# Reviewing a minibinder against a bacterial hydrogenase maturation protease

The surface this binder covered on its target, a bacterial hydrogenase maturation protease, was a leucine-rich patch formed by two helices, with charged residues at its rim and a proline-containing loop alongside. The binder was a helical protein of 81 residues. All structures and outcomes here were computed, and none was measured.

Target sequence: MKTLVLGLGNELYGDDGVGIEVIHELHNDPVIKKLSQHHSLELKASNLTGLKLLDLIADFDVLLIIDTIKSDQPTTGKIRLLDGSELRHIPGPSPHYVSIPQMIELGHQIGLKMPWIVKIIAVEAKNIYQLGEGLTPEMKTSIPHIVRSVTQILEEVLS

Starting binder sequence: SIQDKLRKLQERELEKMPDDPKEAREFLYRIGKFFEGQEDHPLVKYLRENDISNFTKKEAEEVAEKYVDEDELVFILFRLQ

A model of the two together, with the target as the first chain:
């Protein structure tokens, strides 16, 4: 099984860069190095959106996405594990806003091999819509916990 | 390539439209609705400023392809299935 861990976000918008930073930390993680010895495992960070993501996610069996969400009362750095289908009901006023389930369906329709195991590690954040470089100190403090959660989920999915 | 596959999907969906002025007009208005609220979008401006009542299928396709980015158009056609 080919596995992709994909960190999505935009470092220009504060804590919206958390997925990118987690991928950076994962490259040096001992659990990841061990898993890579026995599994086909790729780690990617991207600020791409919409149909550009098709190239990134095609030909993988397992897709694990690290991304931010804003809830009504977010707890910065809190992790929620979501199935890909839980994002399909987000309405978009623009065709640039493509949910992961819609992208997988489109990929299948045009004859691509698409992931069949899709998990989303959603990281709660407060500051994702305003310009501001770098993670907040509060989010930075959460990075080790997020990394451990990602590695634990990977061990469970790849077992 | 993925771009070739997306272009083929676009071509298939465009071929489904009947060659009828009512369908051609409806096609353009349905696409325009995806950009509702973007008053400066080229297609929105075009539809506001031009009479499309008697457009052929070909004219409607040309307007869509001219004023909507290729990635946007293929996704809209996928959504309209």
């Amino acid at each position: 099984m080919k596995t992709l861990v994909l960190g999505l976000g935009n470092e220009l918008y504060g804590d919206d860069g958390v997925g990118i930073e987690v991928i950076h930390e994962l490259h040096n993680d001992p659990v990841i190095k061990k898993l890579s010895q026995h599994h086909s495992l790729e780690l990617k960070a991207s600020n791409l959106t919409g149909l550009k993501l098709l190239d990134l996610i095609a030909d993988f069996d397992v897709l694990l996405i690290i991304d931010t969400i804003k809830s009504d009362q977010p707890t910065t750095g809190k992790i929620r594990l979501l199935d890909g289908s839980e994002l399909r009901h987000i309405p978009g006023p623009s065709p640039h806003y493509v949910s992961i389930p819609q992208m997988i369906e489109l990929g299948h329709q045009i004859g691509l091999k698409m992931p069949w195991i899709v998990k989303i590690i959603a990281v709660e954040a407060k500051n994702i819509y305003q310009l501001g470089e770098g993670l907040t100190p509060e989010m930075k403090t959460s990075i080790p916990h997020i990394v451990r959660s990602v590695t634990q989920i990977l061990e469970e999915v790849l077992s | 390539s993925i771009q070739d596959k997306l272009r083929k999907l676009q071509e298939r969906e465009l071929e489904k439209m009947p060659d009828d002025p009512k369908e051609a007009r409806e096609f353009l208005y349905r696409i325009g609705k995806f950009f509702e609220g973007q008053e400066d979008h080229p297609l929105v401006k075009y539809l506001r400023e031009n009479d499309i009542s008697n457009f052929t299928k070909k004219e409607a396709e040309e307007v869509a392809e001219k004023y909507v980015d290729e990635d946007e158009l293929v996704f809209i056609l996928f959504r309209l299935q």

In the starting model, the binder's first helix laid I2, K5, L6 and L9 over a patch including target L54, I110 and L112. Its fifth helix ran from target K52, past loop residues P95 and H96, to Q109. Each round changed the parent, meaning the best design up to that point.

## Round 1: F75W and I76W

Under F75W and I76W, predicted affinity fell steeply. Binder F75 had sat among target L51, P95, V98 and Q102, with I76 also against P95, but the variant could not be placed reliably on the target. Adjacent tryptophans may have crowded the site, though neither was tested alone.

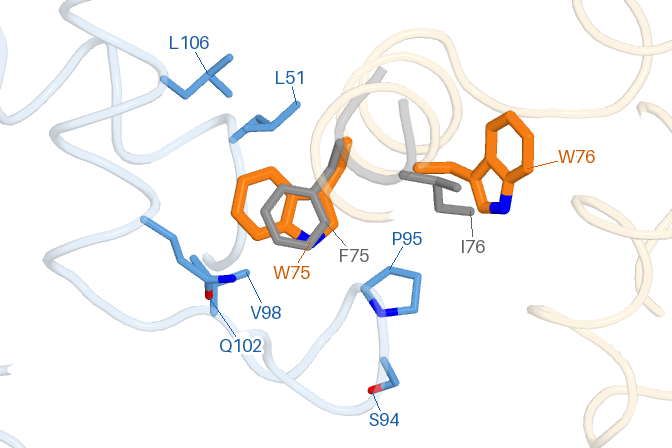
F75W and I76W near target L51, P95, V98 and Q102, with old side chains in gray, new ones in orange and target residues in blue. Dashes in these pictures mark polar contacts in a single prediction; the text goes by what most predictions agree on, which may be fewer bonds.

## Round 2: L6W

With L6W, the binder was predicted to bind far less readily. Binder L6 had nestled against target L54, L106 and I110, and no dependable complex emerged with tryptophan. The ring was probably too large for that hydrophobic space.

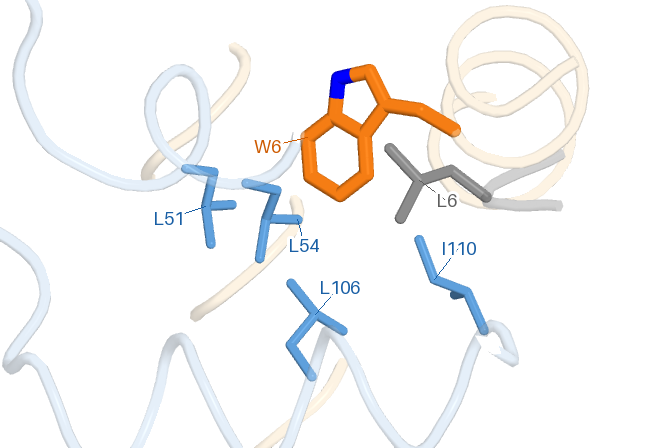
L6W beside target L51, L54, L106 and I110.

## Round 3: I2T and R79G

I2T and R79G, placed in the parent, shifted predicted binding sharply for the worse. Binder I2 had covered target L54, D55 and L112, while R79 only grazed target Q102. The new binding mode was uncertain. Threonine adds polarity and glycine can weaken a helix, so either could have been responsible.

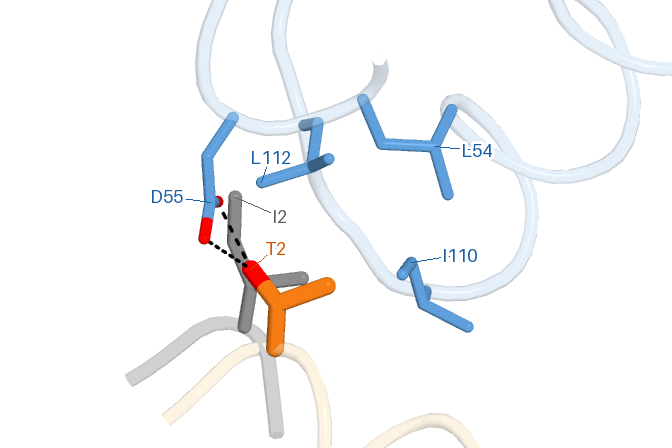
I2T beside target L54, D55, I110 and L112.

## Round 4: F78K

Introducing F78K brought a large decline in predicted binding. The ring of binder F78 had rested on target E105, L106 and Q109, and the lysine variant found no convincing fit. Any attraction to E105 apparently could not replace the broad ring surface.

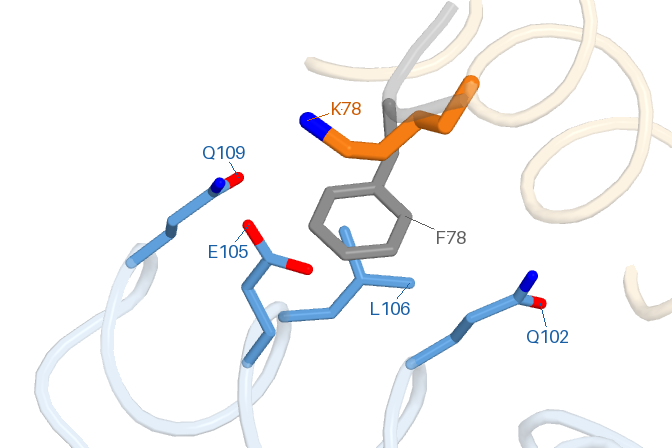
F78K beside target Q102, E105, L106 and Q109.

## Round 5: L9I

Following L9I, predicted binding was greatly reduced. Binder L9 had leaned on target I110, and the variant's position on the target was unresolved. Isoleucine branches closer to the backbone and suits helices less well, but the contacts did not explain so large a loss.

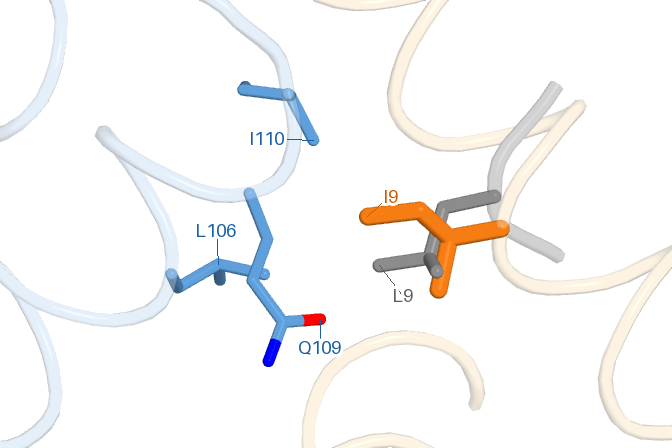
L9I beside target L106, Q109 and I110.

## Round 6: K5T

Under K5T, modelled affinity dropped heavily. Binder K5 had lain across target I110 and L112, and no trustworthy complex remained. Lysine's long carbon chain can cover hydrophobic residues while its charge stays in water, a reach that threonine probably lacked.

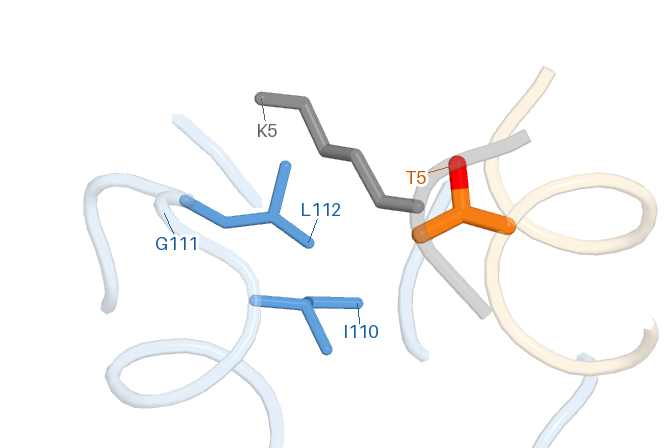
K5T beside target I110, G111 and L112.

## Round 7: L9K

Carrying L9K, the binder was expected to bind much less readily. Lysine replaced the leucine that met target I110, and the model again failed to settle on an arrangement. Since isoleucine had also fared badly, the position seemed to need leucine's shape as well as its hydrophobicity.

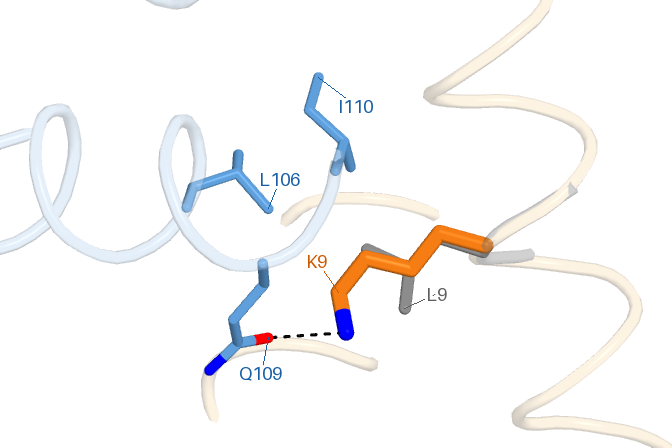
L9K beside target L106, Q109 and I110.

## Round 8: V74W

V74W moved computed binding strongly in the unfavorable direction. Binder V74 had only brushed target L51, and tryptophan left the complex ill-defined. That light contact apparently did not mean there was room for a large ring.

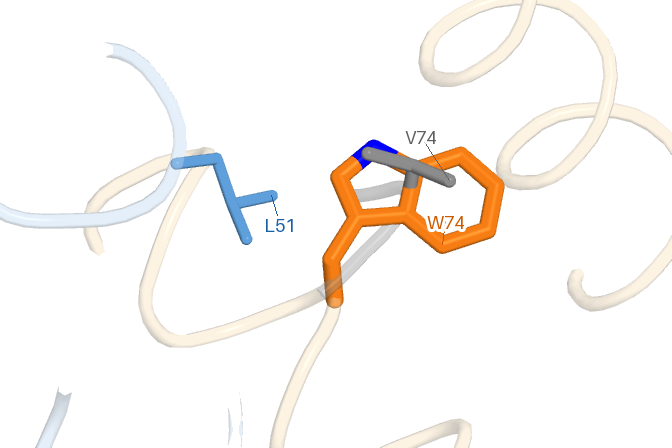
V74W beside target L51.

## Round 9: V63A

Introducing V63A gave essentially no shift in predicted binding. Neither residue, in the binder's fourth helix, touched the target consistently, and the loss of binder L6's contact with target L54 had little apparent effect. The starting design remained the parent.

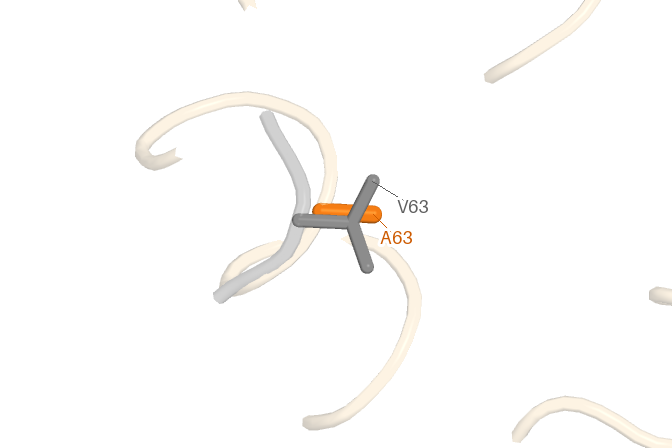
V63A, with no target residue close enough to be drawn.

## Round 10: F78L

Following F78L, predicted binding was severely reduced. No reliable complex replaced the one in which binder F78 covered target E105, L106 and Q109. Leucine preserved hydrophobicity yet failed as lysine had, suggesting that the ring's size or flatness mattered.

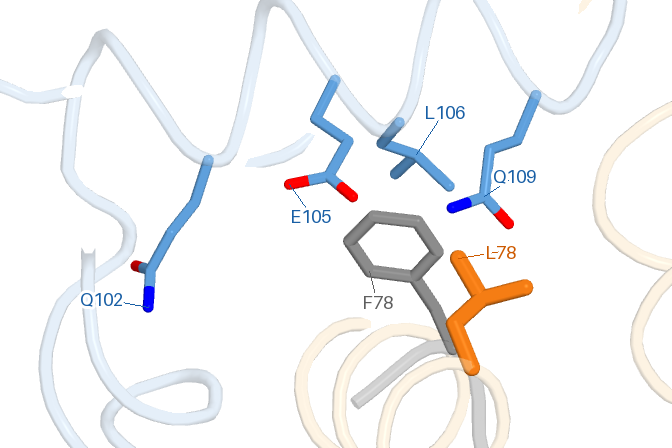
F78L beside target Q102, E105, L106 and Q109.

## Round 11: I2V and F35Y

Under I2V and F35Y, predicted affinity rose. Binder V2 kept isoleucine's contacts with target L54, D55 and L112, while Y35, in the second helix, gave up phenylalanine's contact with target P95. Binder V74 now settled against target L51. The helices may have seated better, but neither change could be credited alone. Both were carried forward in the new parent.

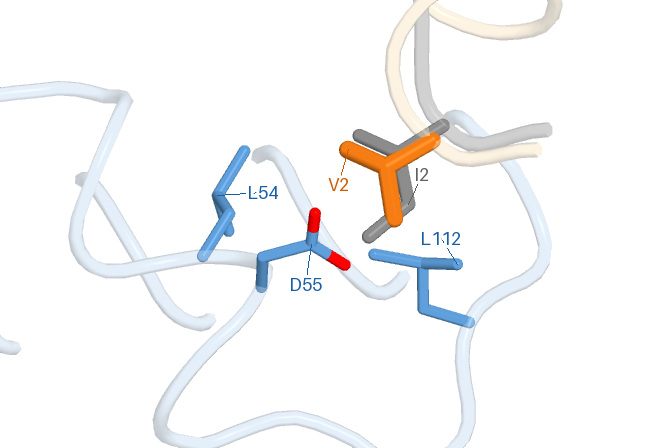
I2V beside target L54, D55 and L112.

## Round 12: F34M

With F34M, the binder was predicted to bind less readily. Binder F34 had made no persistent target contact, whereas methionine reached target P95, but binder V74 lost target L51. Removing the ring may have disturbed the binder's own packing, outweighing the new contact.

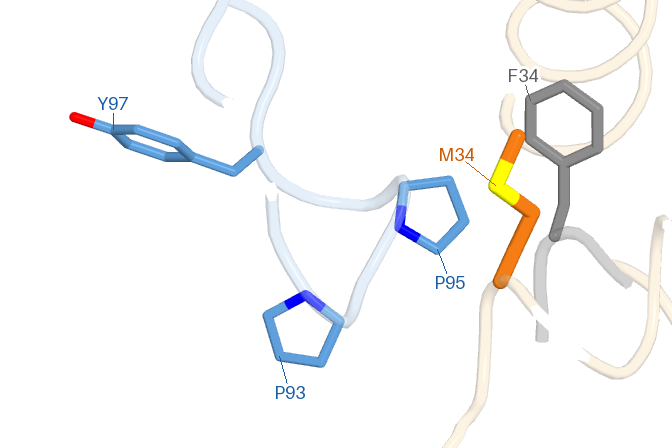
F34M near target P93, P95 and Y97.

## Round 13: V2L and D71E

V2L and D71E together shifted modelled binding unfavorably. Binder L2 only skimmed the patch that valine had covered, and E71 touched target L51 in place of aspartate's salt bridge to target K52. Binder F34 and I76 gained target P95, but L6 lost target L54 and V74 lost target L51. Either longer side chain could have displaced the helices, and neither was kept.

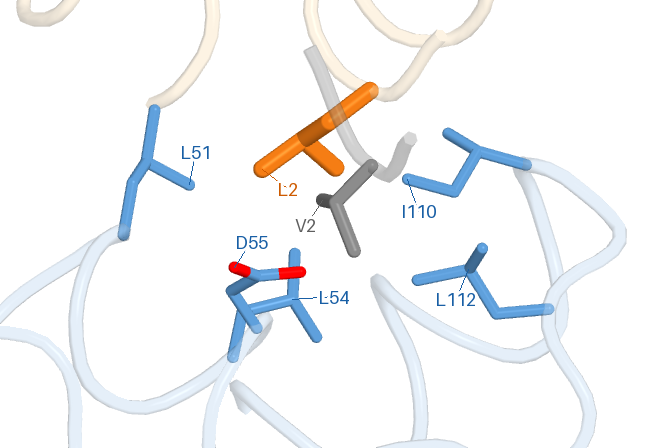
V2L beside target L51, L54, D55, I110 and L112.

## Round 14: F75I

Introducing F75I improved predicted binding. In the parent, binder F75 met target L51, V98 and Q102, whereas isoleucine met L51 and P95. Binder F34 and I76 also reached target P95, and R79 gained a hydrogen bond to the backbone of target S94. The smaller side chain probably let the binder sit closer to the loop. This design became the parent.

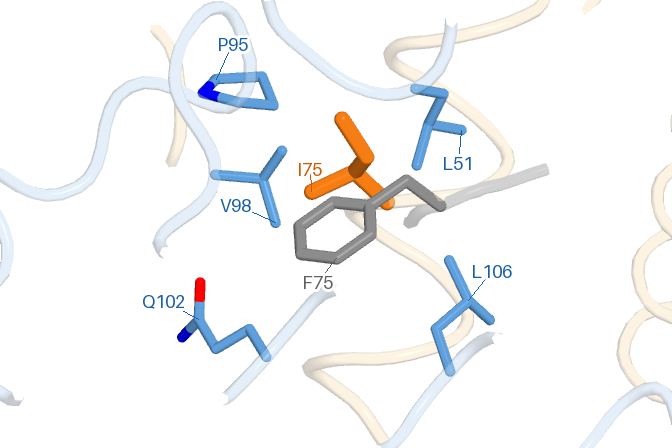
F75I among target L51, P95, V98, Q102 and L106.

## Round 15: Q38E

Following Q38E, predicted binding was enhanced. Q38, in a binder loop, had only grazed target S94, while glutamate lay against target H96 and hydrogen-bonded to it. Binder Y35 also reached H96, and I75 gained target V98. A carboxylate is a good partner for histidine and plausibly steadied this edge. The change joined the parent.

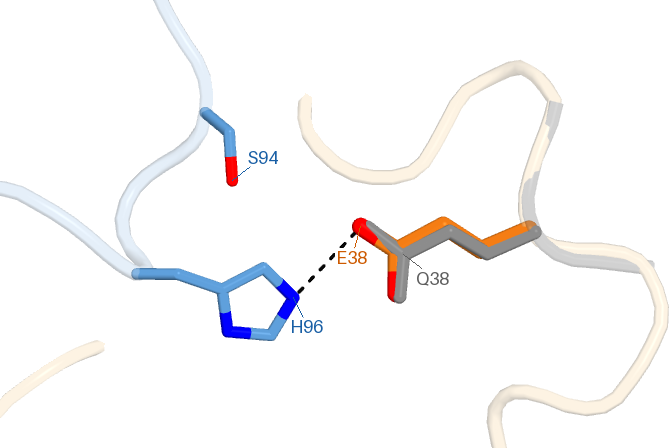
Q38E beside target S94 and H96.

## Round 16: Q3N and E72D

Under Q3N and E72D, computed affinity went down. Binder N3 lost glutamine's faint touch on target K52. Binder D72 kept the hydrogen bond to target H96 but lost glutamate's close fit against P95 and H96, and binder I75 and I76 slipped off P95. The shorter acid may have loosened the loop contacts, although Q3N could have contributed.

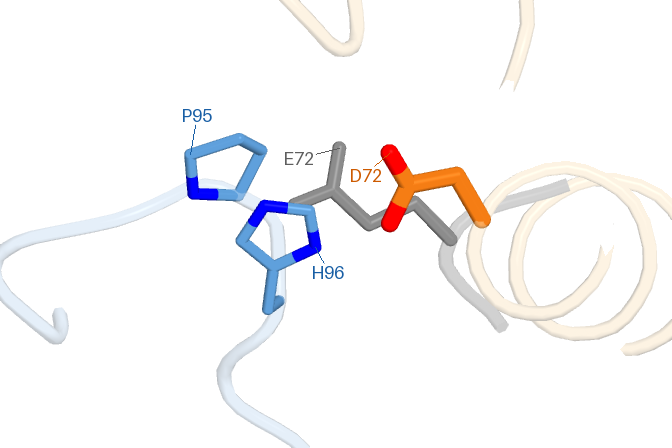
E72D beside target P95 and H96.

## Round 17: R79H and Q81M

Bearing R79H and Q81M, the binder was expected to bind less readily. Binder R79 had hydrogen-bonded to target Q102 and the backbone of P93, S94 and Y97, whereas histidine merely rested against P93. At the binder's end, M81 touched target Q109 without glutamine's hydrogen bond. Losing these polar links probably hurt, but their shares could not be separated.

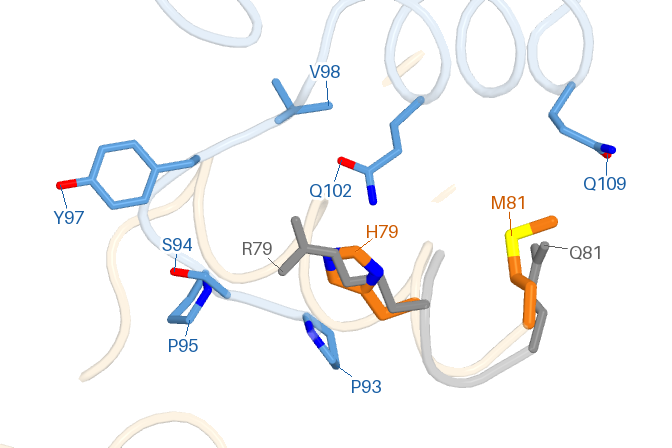
R79H and Q81M near target P93, S94, Y97, Q102 and Q109.

## Round 18: E72M

E72M, placed in the parent, produced a large unfavorable shift in predicted binding. Methionine touched target H96 and Y97 but lost glutamate's hydrogen bond to H96 and its contact with P95. Binder Q3 gained hydrogen bonds to target D55 and the L51 backbone, while K5 lost target L112 and L9 lost target I110. Together with the aspartate variant, this suggested that both glutamate's length and its carboxylate mattered.

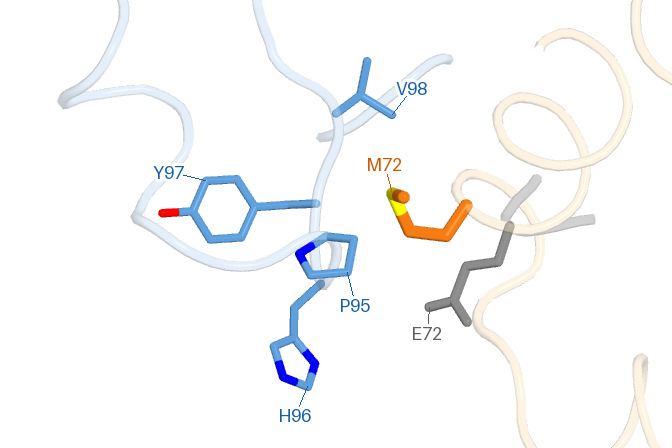
E72M beside target P95, H96, Y97 and V98.

## The final design

The best design came from round 15 and carried I2V, F35Y, Q38E and F75I. Its predicted binding was far better than the start's, and its interface was modelled with confidence.

Final binder sequence: SVQDKLRKLQERELEKMPDDPKEAREFLYRIGKFYEGEEDHPLVKYLRENDISNFTKKEAEEVAEKYVDEDELVIILFRLQ

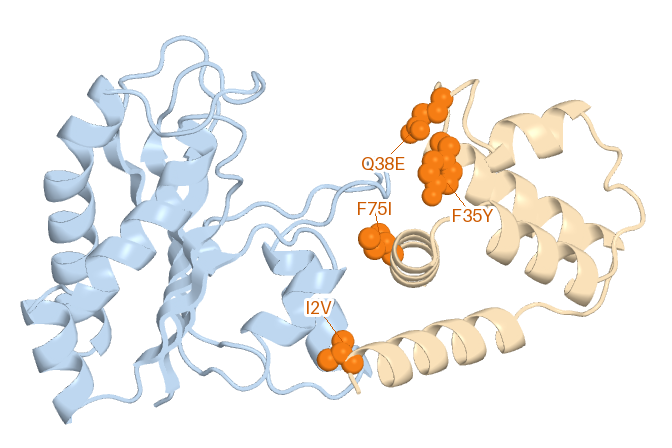
The final complex, with the target in pale blue, the binder in pale orange and side chains that differ from the start as orange spheres.

## What this target wants from a binder

On the hydrophobic patch, the predictions favored closely fitting side chains. Binder V2, L6 and L9 and the long chain of K5 covered target L54, I110 and L112 between them. Compact V74 and I75 met target L51, with I75 and I76 against target P95. Binder position 78 favored phenylalanine over target E105, L106 and Q109.

Around the loop and rim, the predictions favored well-placed polar groups: binder E38 and E72 for target H96, R79 for the loop backbone and Q102, D71 for K52, and Q81 for Q109. Support for V2, Y35, D71, R79 and Q81 was less direct, since those positions changed only in pairs.

The predictions argued against tryptophan at binder positions 6 and 74 or at 75 and 76 together, threonine at 5, isoleucine or lysine at 9, and losing the ring at 34 or 78 or the carboxylate at 72. A new contact was no sure gain when established ones were lost with it.